# Tuning a Helical Minibinder Against FliJ

The target is the flagellar protein FliJ from Lactobacillales. Its binding site runs along neighboring helices, where a patch of aromatic and aliphatic side chains lies between charged and polar ones.

Target sequence: MQKFRFSLAKVLDVRWTAEEDAKQAYAAVQQALFEKEAQLQILQQEKTELLEIPEIGINRMQVRYWYLTELDRQTALAQDQVIQLRQAVELALAKYIQAQKERKILEKLEEKQHETYLLDEKREEQKMLDEMGIREKMTM

Starting binder, 66 residues: SKTERLIAYTEFLLGKVNRALAAIAARTAAAGGEMTEEDRENRPSNEVLRGKLEGMLRWLRALLAQ

Backbone model:
Amino acid sequence: MQKFRFSLAKVLDVRWTAEEDAKQAYAAVQQALFEKEAQLQILQQEKTELLEIPEIGINRMQVRYWYLTELDRQTALAQDQVIQLRQAVELALAKYIQAQKERKILEKLEEKQHETYLLDEKREEQKMLDEMGIREKMTM
Amino acid sequence: SKTERLIAYTEFLLGKVNRALAAIAARTAAAGGEMTEEDRENRPSNEVLRGKLEGMLRWLRALLAQ
């Protein structure tokens, strides 16, 4: 009598690996987005702090203007990257959800095959007990 | 003096730029020489700003010495 063997066990292993890889990719993109959003807050805070410093004289306004121009450039670049990272997070989440669904389908199939195996094993046991009962009646 | 105050303000901003460039260099070294796309964009821009601030300082210090 064979032990239970899931016919697609190796495929299920591949599905678990694919799900884990997708989960790690999603986490990595989430972390990248979090870091970029934190950078934006730092840039915004730096601009606010610079504008709170009182300006005296045209030459000081010139130096501040040069610095603000660069700060605005970096802010615009970071804002574009946040947009791109948000899209990447949505894509990575969708891939992770799909990998999870594919793994769960195979787990449900394994569960059904195992249930069928247990029922067949129970039927074989009952058949053996019935044969033993018949044999005892014939001898006595 | 107004000149001395402008020198100090310019030095303050130059300090911020130098720290930003140093941070880029540190990230690049930690990554084995590979620069991020953002750092590739920001490094030359900050180097231009550094040059403008250094030029202003040279001019102001020369003015103060007159």

The binder faces the site with two helices. On the first, Leu6, Tyr9, Leu13, Lys16 and Val17 cover a strip that includes the target's Arg60, Val63 and Tyr67. The second lies along the target's Trp66, Glu70, Arg73 and Leu77.

All structures and binding effects described here are computed, not measured. Each mutant is made from the best binder so far, called the current lead, and is compared with it.

## Mutant 1

The first edit is glutamate 41 to tyrosine, on the binder's second helix, where the glutamate rests against target Leu77. Predicted binding is weaker, and the starting design remains the current lead. The mutant cannot be placed reliably on the target, so its contacts offer no explanation.

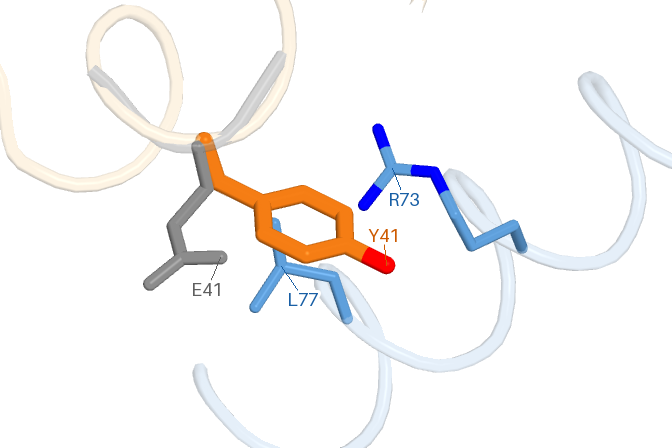
Glutamate 41 to tyrosine, overlaid on the earlier pose, with the old side chain gray, the new one orange, and target Arg73 and Leu77 blue. The close-ups each come from a single predicted structure, whose polar contacts are dashed; the description keeps to bonds found in a majority of the models.

## Mutant 2

Three edits come together: leucine 6 to glutamate, tyrosine 9 to phenylalanine and serine 45 to phenylalanine. Leu6 touches target Asn59 and Arg60, Tyr9 lies among target Leu50, Ile53, Arg60, Val63 and Arg64, and Ser45 hydrogen-bonds to target Glu70 and Arg73.

The combination is expected to hurt and is dropped. No dependable binding arrangement emerges. Losing the serine and tyrosine hydroxyls may matter, but no single edit can be blamed.

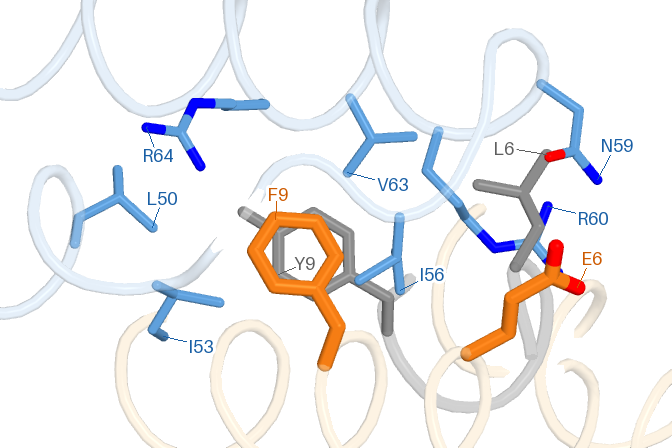
Tyrosine 9 to phenylalanine and leucine 6 to glutamate, near target Leu50, Asn59, Arg60 and Val63.

## Mutant 3

Alanine 20 to leucine enlarges a first-helix residue that has no consistent target contact. The edit is predicted to be advantageous, and this mutant becomes the current lead.

Leu20 only grazes target Gln74. Elsewhere, binder Asn46 now meets target Glu70, while binder Asn42 loses its packing against Gln74. The benefit may therefore come from a small resettling of the interface.

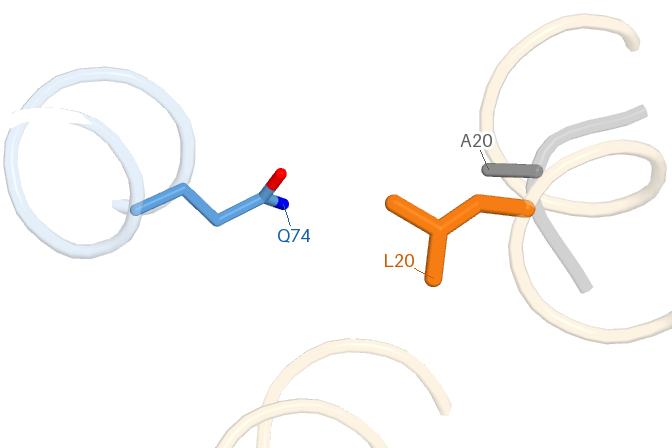
Alanine 20 to leucine, beside target Gln74.

## Mutant 4

Leucine 6 to tyrosine puts an aromatic ring where the first helix meets target Asn59 and Arg60. Predicted binding is much weaker, and the edit is discarded. The model finds no convincing fit, possibly because the ring is too bulky for this spot.

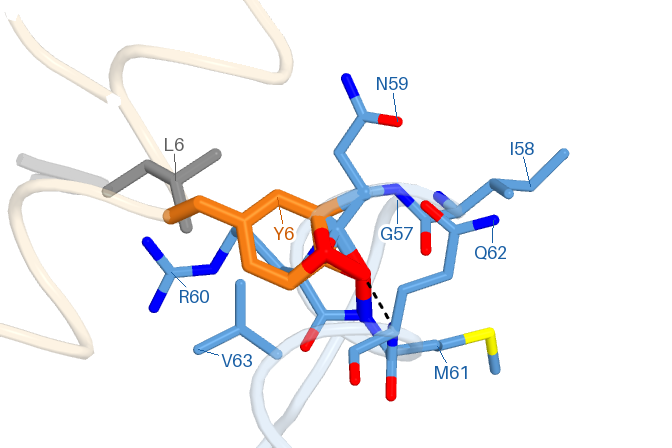
Leucine 6 to tyrosine, with the target segment from Gly57 to Val63.

## Mutant 5

Leucine 53 to aspartate alters a second-helix residue in light contact with target Val63 and Trp66. The change is predicted to be severely damaging, so Leu53 stays. The mutant's placement is uncertain, but a carboxylate is costly to shield from water, and here it may disturb either the nonpolar interface or the binder's own fold.

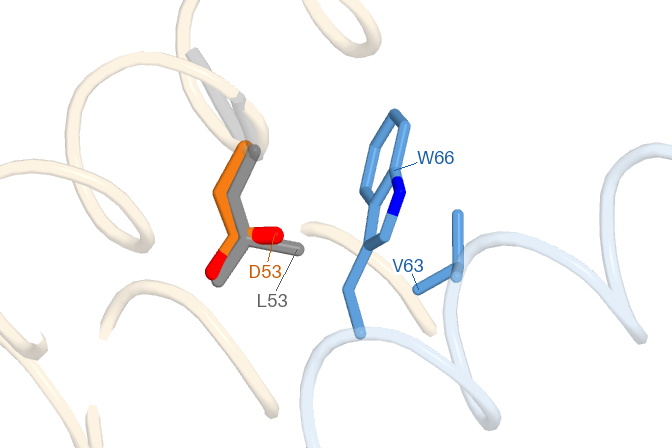
Leucine 53 to aspartate, overlaid on the earlier pose beside target Val63 and Trp66.

## Mutant 6

Leucine 6 to asparagine replaces the hydrocarbon lying against target Asn59 and Arg60 with a compact amide. This is predicted to boost binding greatly, and the mutant takes over as the current lead.

Asn6 merely brushes those residues, but binder Leu53 now packs against target Val63, and binder Met56 reaches target Gln62. A short polar side chain plausibly suits this polar edge and lets the nearby hydrophobic surfaces close together.

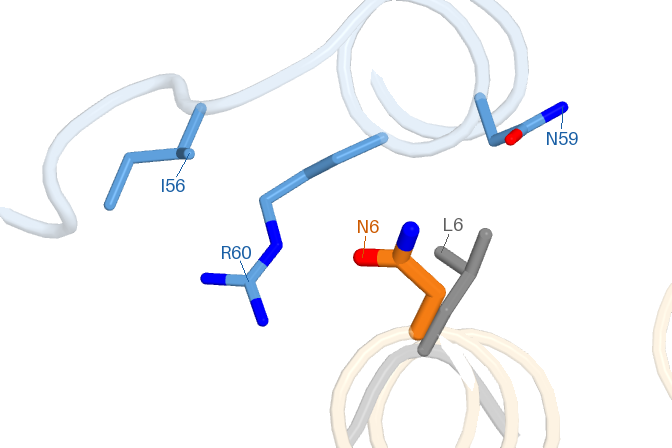
Leucine 6 to asparagine, with target Ile56, Asn59 and Arg60.

## Mutant 7

Tyrosine 9 to asparagine removes a first-helix ring that, in the current lead, sits against target Arg60 and Val63. The edit is expected to hurt badly and is not kept. No trustworthy complex results. Asparagine probably lacks the reach and broad surface needed to cover this part of the target.

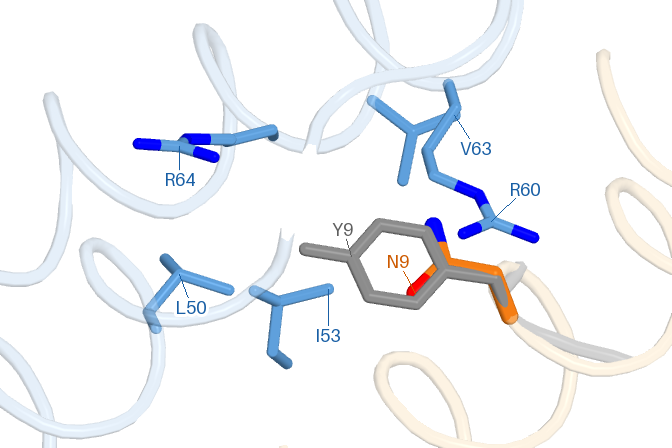
Tyrosine 9 to asparagine, among target Leu50, Ile53, Arg60, Val63 and Arg64.

## Mutant 8

This mutant combines lysine 2 to glutamate, asparagine 6 to aspartate and glutamate 41 to arginine. The old residues make only glancing contacts: Lys2 with target Gly57, Asn6 with target Asn59 and Arg60, and Glu41 with target Arg73 and Leu77. Predicted binding is stronger, and all three edits enter the current lead.

Glu2 and Asp6 both form salt bridges with target Arg60, and Glu2 adds a backbone hydrogen bond to it. Asp6 also hydrogen-bonds to target Asn59, Arg41 leans on target Leu77, and binder Tyr9 regains target Arg64. Negative charge around Arg60 is a likely contributor, although the edits are not tested separately.

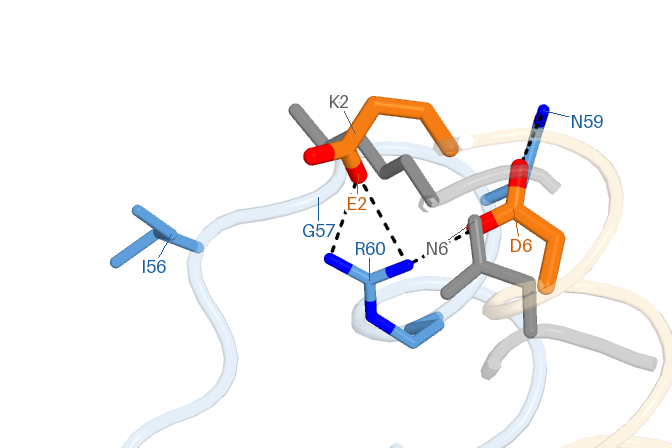
Asparagine 6 to aspartate and lysine 2 to glutamate, near target Gly57, Asn59 and Arg60.

## Mutant 9

Tryptophan 59 to serine strips a large ring from the second helix, where it just reaches target Asn59. The edit is predicted to be tolerated, but with no gain it is not carried forward. Ser59 makes no lasting target contact, suggesting that this position lies outside the working interface.

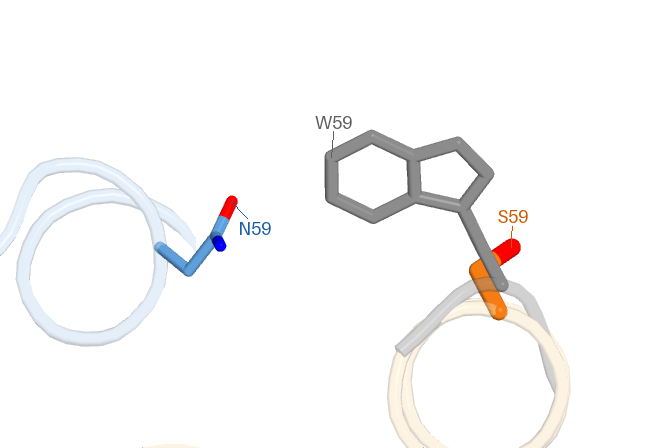
Binder tryptophan 59 to serine, beside target Asn59.

## Mutant 10

Leucine 53 to isoleucine shifts the branch point of a side chain that touches target Val63. Predicted binding is about the same, and the current lead stands.

Ile53 keeps the contact, though binder Tyr9 loses Val63 and binder Glu2 loses its backbone hydrogen bond to target Arg60. Taken with the aspartate result, this suggests that nonpolar character matters more here than exact shape.

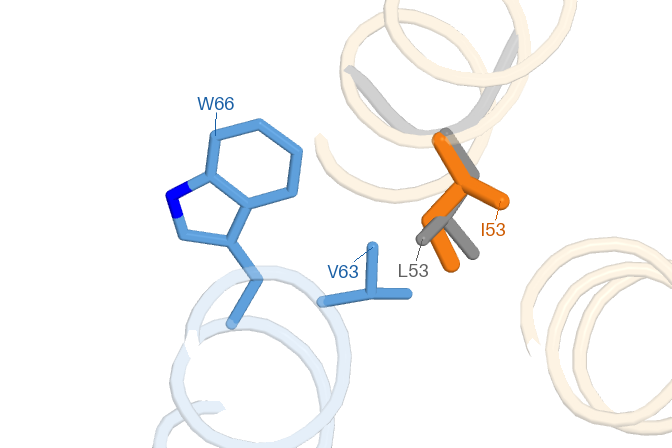
Leucine 53 to isoleucine, with target Val63 and Trp66.

## Mutant 11

Leucine 13 to valine shortens a first-helix residue lying on target Val63 and Tyr67. It is expected neither to help nor to hurt, so Leu13 remains. Val13 holds both partners, and binder Thr10 gains contact with Val63, perhaps making up for the lost volume.

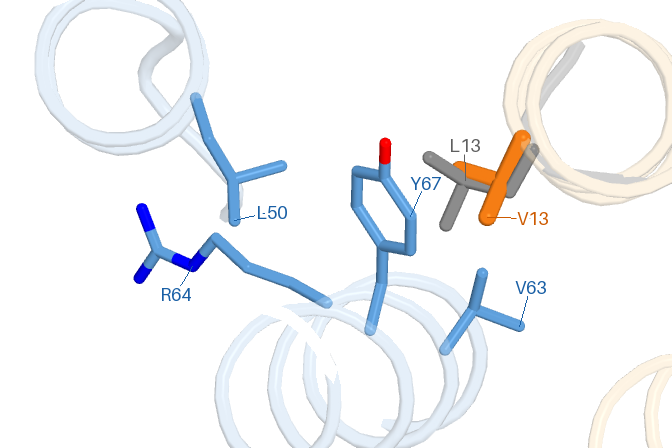
Leucine 13 to valine, with target Leu50, Val63, Arg64 and Tyr67.

## Mutant 12

The edits are lysine 16 to threonine, arginine 41 to leucine and lysine 52 to valine. Lys16 forms a salt bridge with target Glu46 and lies along target Tyr67, while Arg41 touches target Leu77 and Lys52 touches target Trp66.

Together they are predicted to diminish binding sharply, and none is kept. The complex cannot be modelled with confidence. Threonine cannot preserve the salt bridge, and both it and valine are poor helix formers, but each edit's share of the loss is unknown.

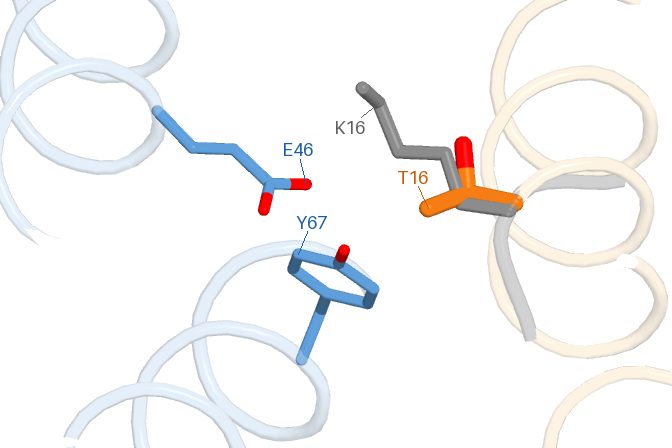
Lysine 16 to threonine, overlaid on the earlier pose beside target Glu46 and Tyr67.

## Mutant 13

Arginine 5 to leucine removes a positive charge from a first-helix residue that rests on target Arg60. Predicted binding hardly changes, and the edit is set aside. Leu5 still touches Arg60, so the contact probably needs no particular charge. Binder Glu38 gains target Gln81, while binder Glu2 gives up its backbone hydrogen bond.

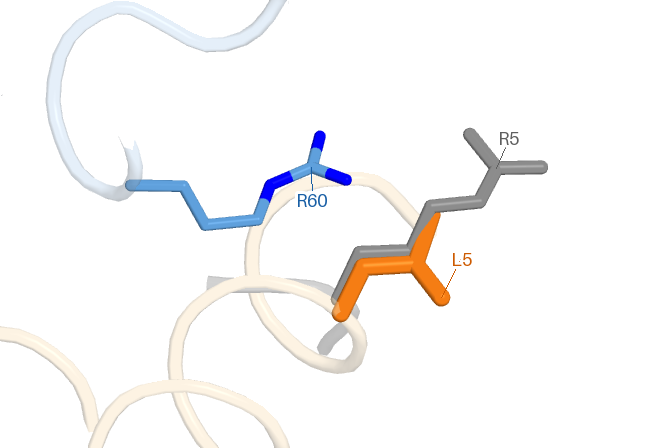
Arginine 5 to leucine, beside target Arg60.

## Mutant 14

Leucine 49 to valine trims a second-helix residue spanning target Trp66, Tyr67 and Glu70. The change is predicted to be tolerated, without displacing the current lead. Val49 retains only Glu70, and binder Glu2 again loses its backbone hydrogen bond. The contacts do not explain why these losses cost so little.

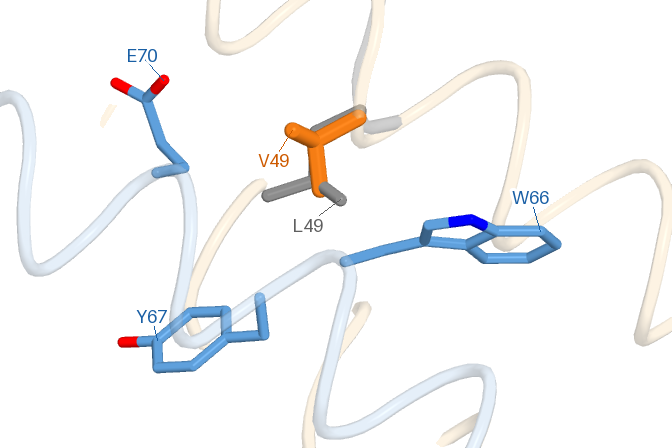
Leucine 49 to valine, with target Trp66, Tyr67 and Glu70.

## Mutant 15

Threonine 3 to isoleucine accompanies leucine 20 to methionine and arginine 41 to glutamate. Thr3 has no regular target partner, Leu20 skims target Gln74, and Arg41 lies on target Leu77.

Predicted binding stays level, and the current lead is retained. Each new residue repeats its predecessor's contact pattern. Either charge at position 41 can touch Leu77, presumably through the side chain's carbon atoms.

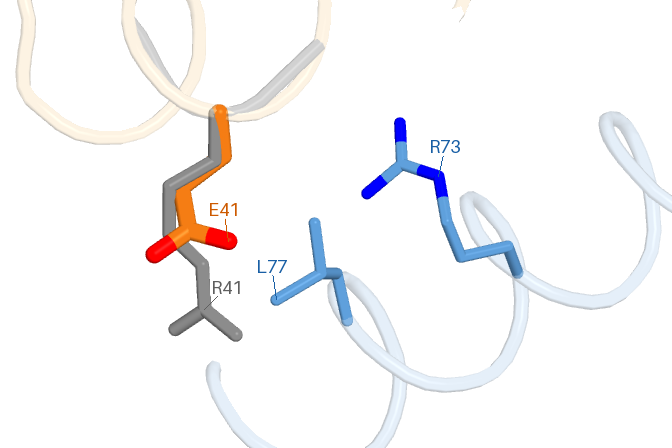
Arginine 41 to glutamate, with target Arg73 and Leu77.

## Mutant 16

Arginine 5 to glutamine places a neutral amide where the arginine touches target Arg60. No real change in binding is expected, and Arg5 stays. Gln5 hydrogen-bonds to Arg60, but binder Glu2 loses its backbone bond to that residue and binder Tyr9 loses target Glu55. The gain and losses may cancel.

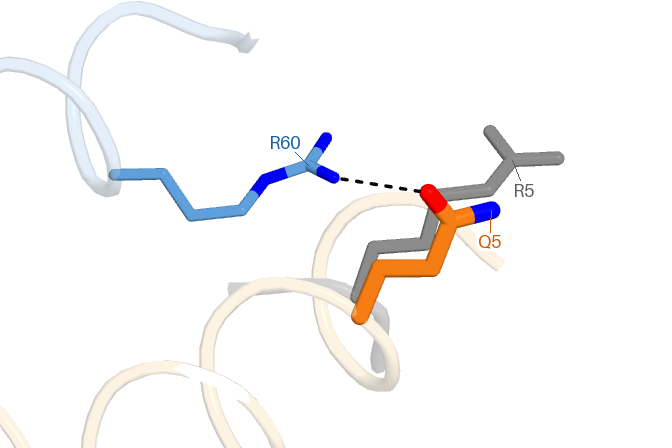
Arginine 5 to glutamine, beside target Arg60.

## Mutant 17

Lysine 52 to methionine removes the charge from a second-helix side chain lying against target Trp66. The edit is predicted to be neutral and is not adopted. Met52 makes the same contact, suggesting that a long, flexible chain is enough for this ring.

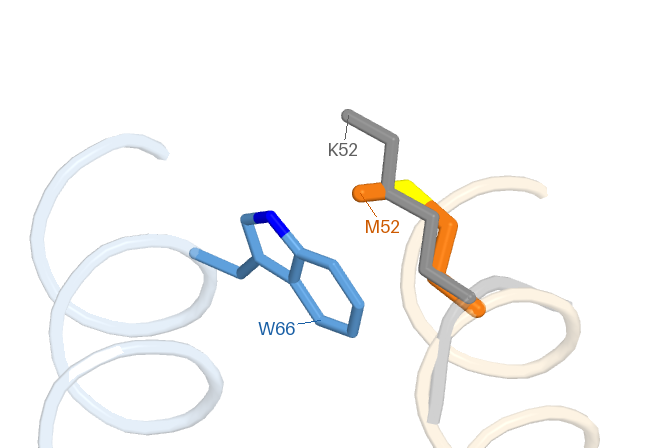
Lysine 52 to methionine, beside target Trp66.

## Mutant 18

The second helix receives arginine 41 to tyrosine, serine 45 to asparagine and methionine 56 to serine. Arg41 touches target Leu77, Ser45 hydrogen-bonds to target Glu70 and Arg73, and Met56 contacts target Asn59, Gln62, Val63 and Trp66. The set is predicted to be tolerated, leaving the current lead in place.

Tyr41 keeps Leu77, Asn45 touches Glu70 without the serine's hydrogen bonds, and Ser56 hydrogen-bonds to Asn59. Binder Asn42 loses its bond to Arg73, and binder Asn46 its packing on Glu70. Since Tyr41 alone is predicted to be damaging in mutant 1, its effect seems to depend on the surrounding sequence.

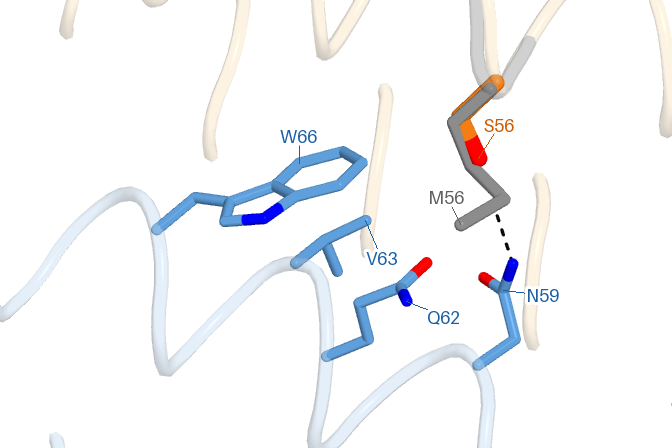
Methionine 56 to serine, with target Asn59, Gln62, Val63 and Trp66.

## What FliJ wants from a binder

The best design is mutant 8, whose predicted binding is much stronger than that of the start and whose interface is modelled with confidence. It carries lysine 2 to glutamate, leucine 6 to aspartate, alanine 20 to leucine and glutamate 41 to arginine.

Final sequence: SETERDIAYTEFLLGKVNRLLAAIAARTAAAGGEMTEEDRRNRPSNEVLRGKLEGMLRWLRALLAQ

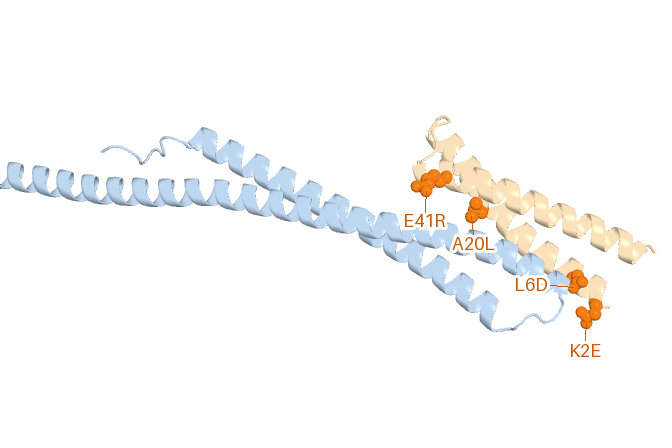
The final complex, with the target pale blue, the binder pale orange, and side chains that differ from the start as orange spheres.

Near target Asn59 and Arg60, the predictions favor a short polar residue at binder position 6, either asparagine or aspartate, the latter tested alongside Glu2 and Arg41. Over target Val63, Trp66 and Tyr67, they favor keeping binder Tyr9 and a nonpolar residue at 53. Binder positions 13 and 49 accept leucine or valine, and 52 accepts lysine or methionine. Farther along, leucine is preferred to alanine at 20.

Polar contacts complete the modelled interface: binder Lys16 pairs with target Glu46, binder Glu38 with target Lys36, and binder Asn42, Ser45 and Asn46 with the target's Glu70 and Arg73 patch. Binder positions 5 and 59 appear permissive.

The predictions argue against a bulky ring at 6, a small polar residue at 9 and a negative charge at 53, and against replacing Lys16, Arg41 and Lys52 together with shorter, uncharged side chains.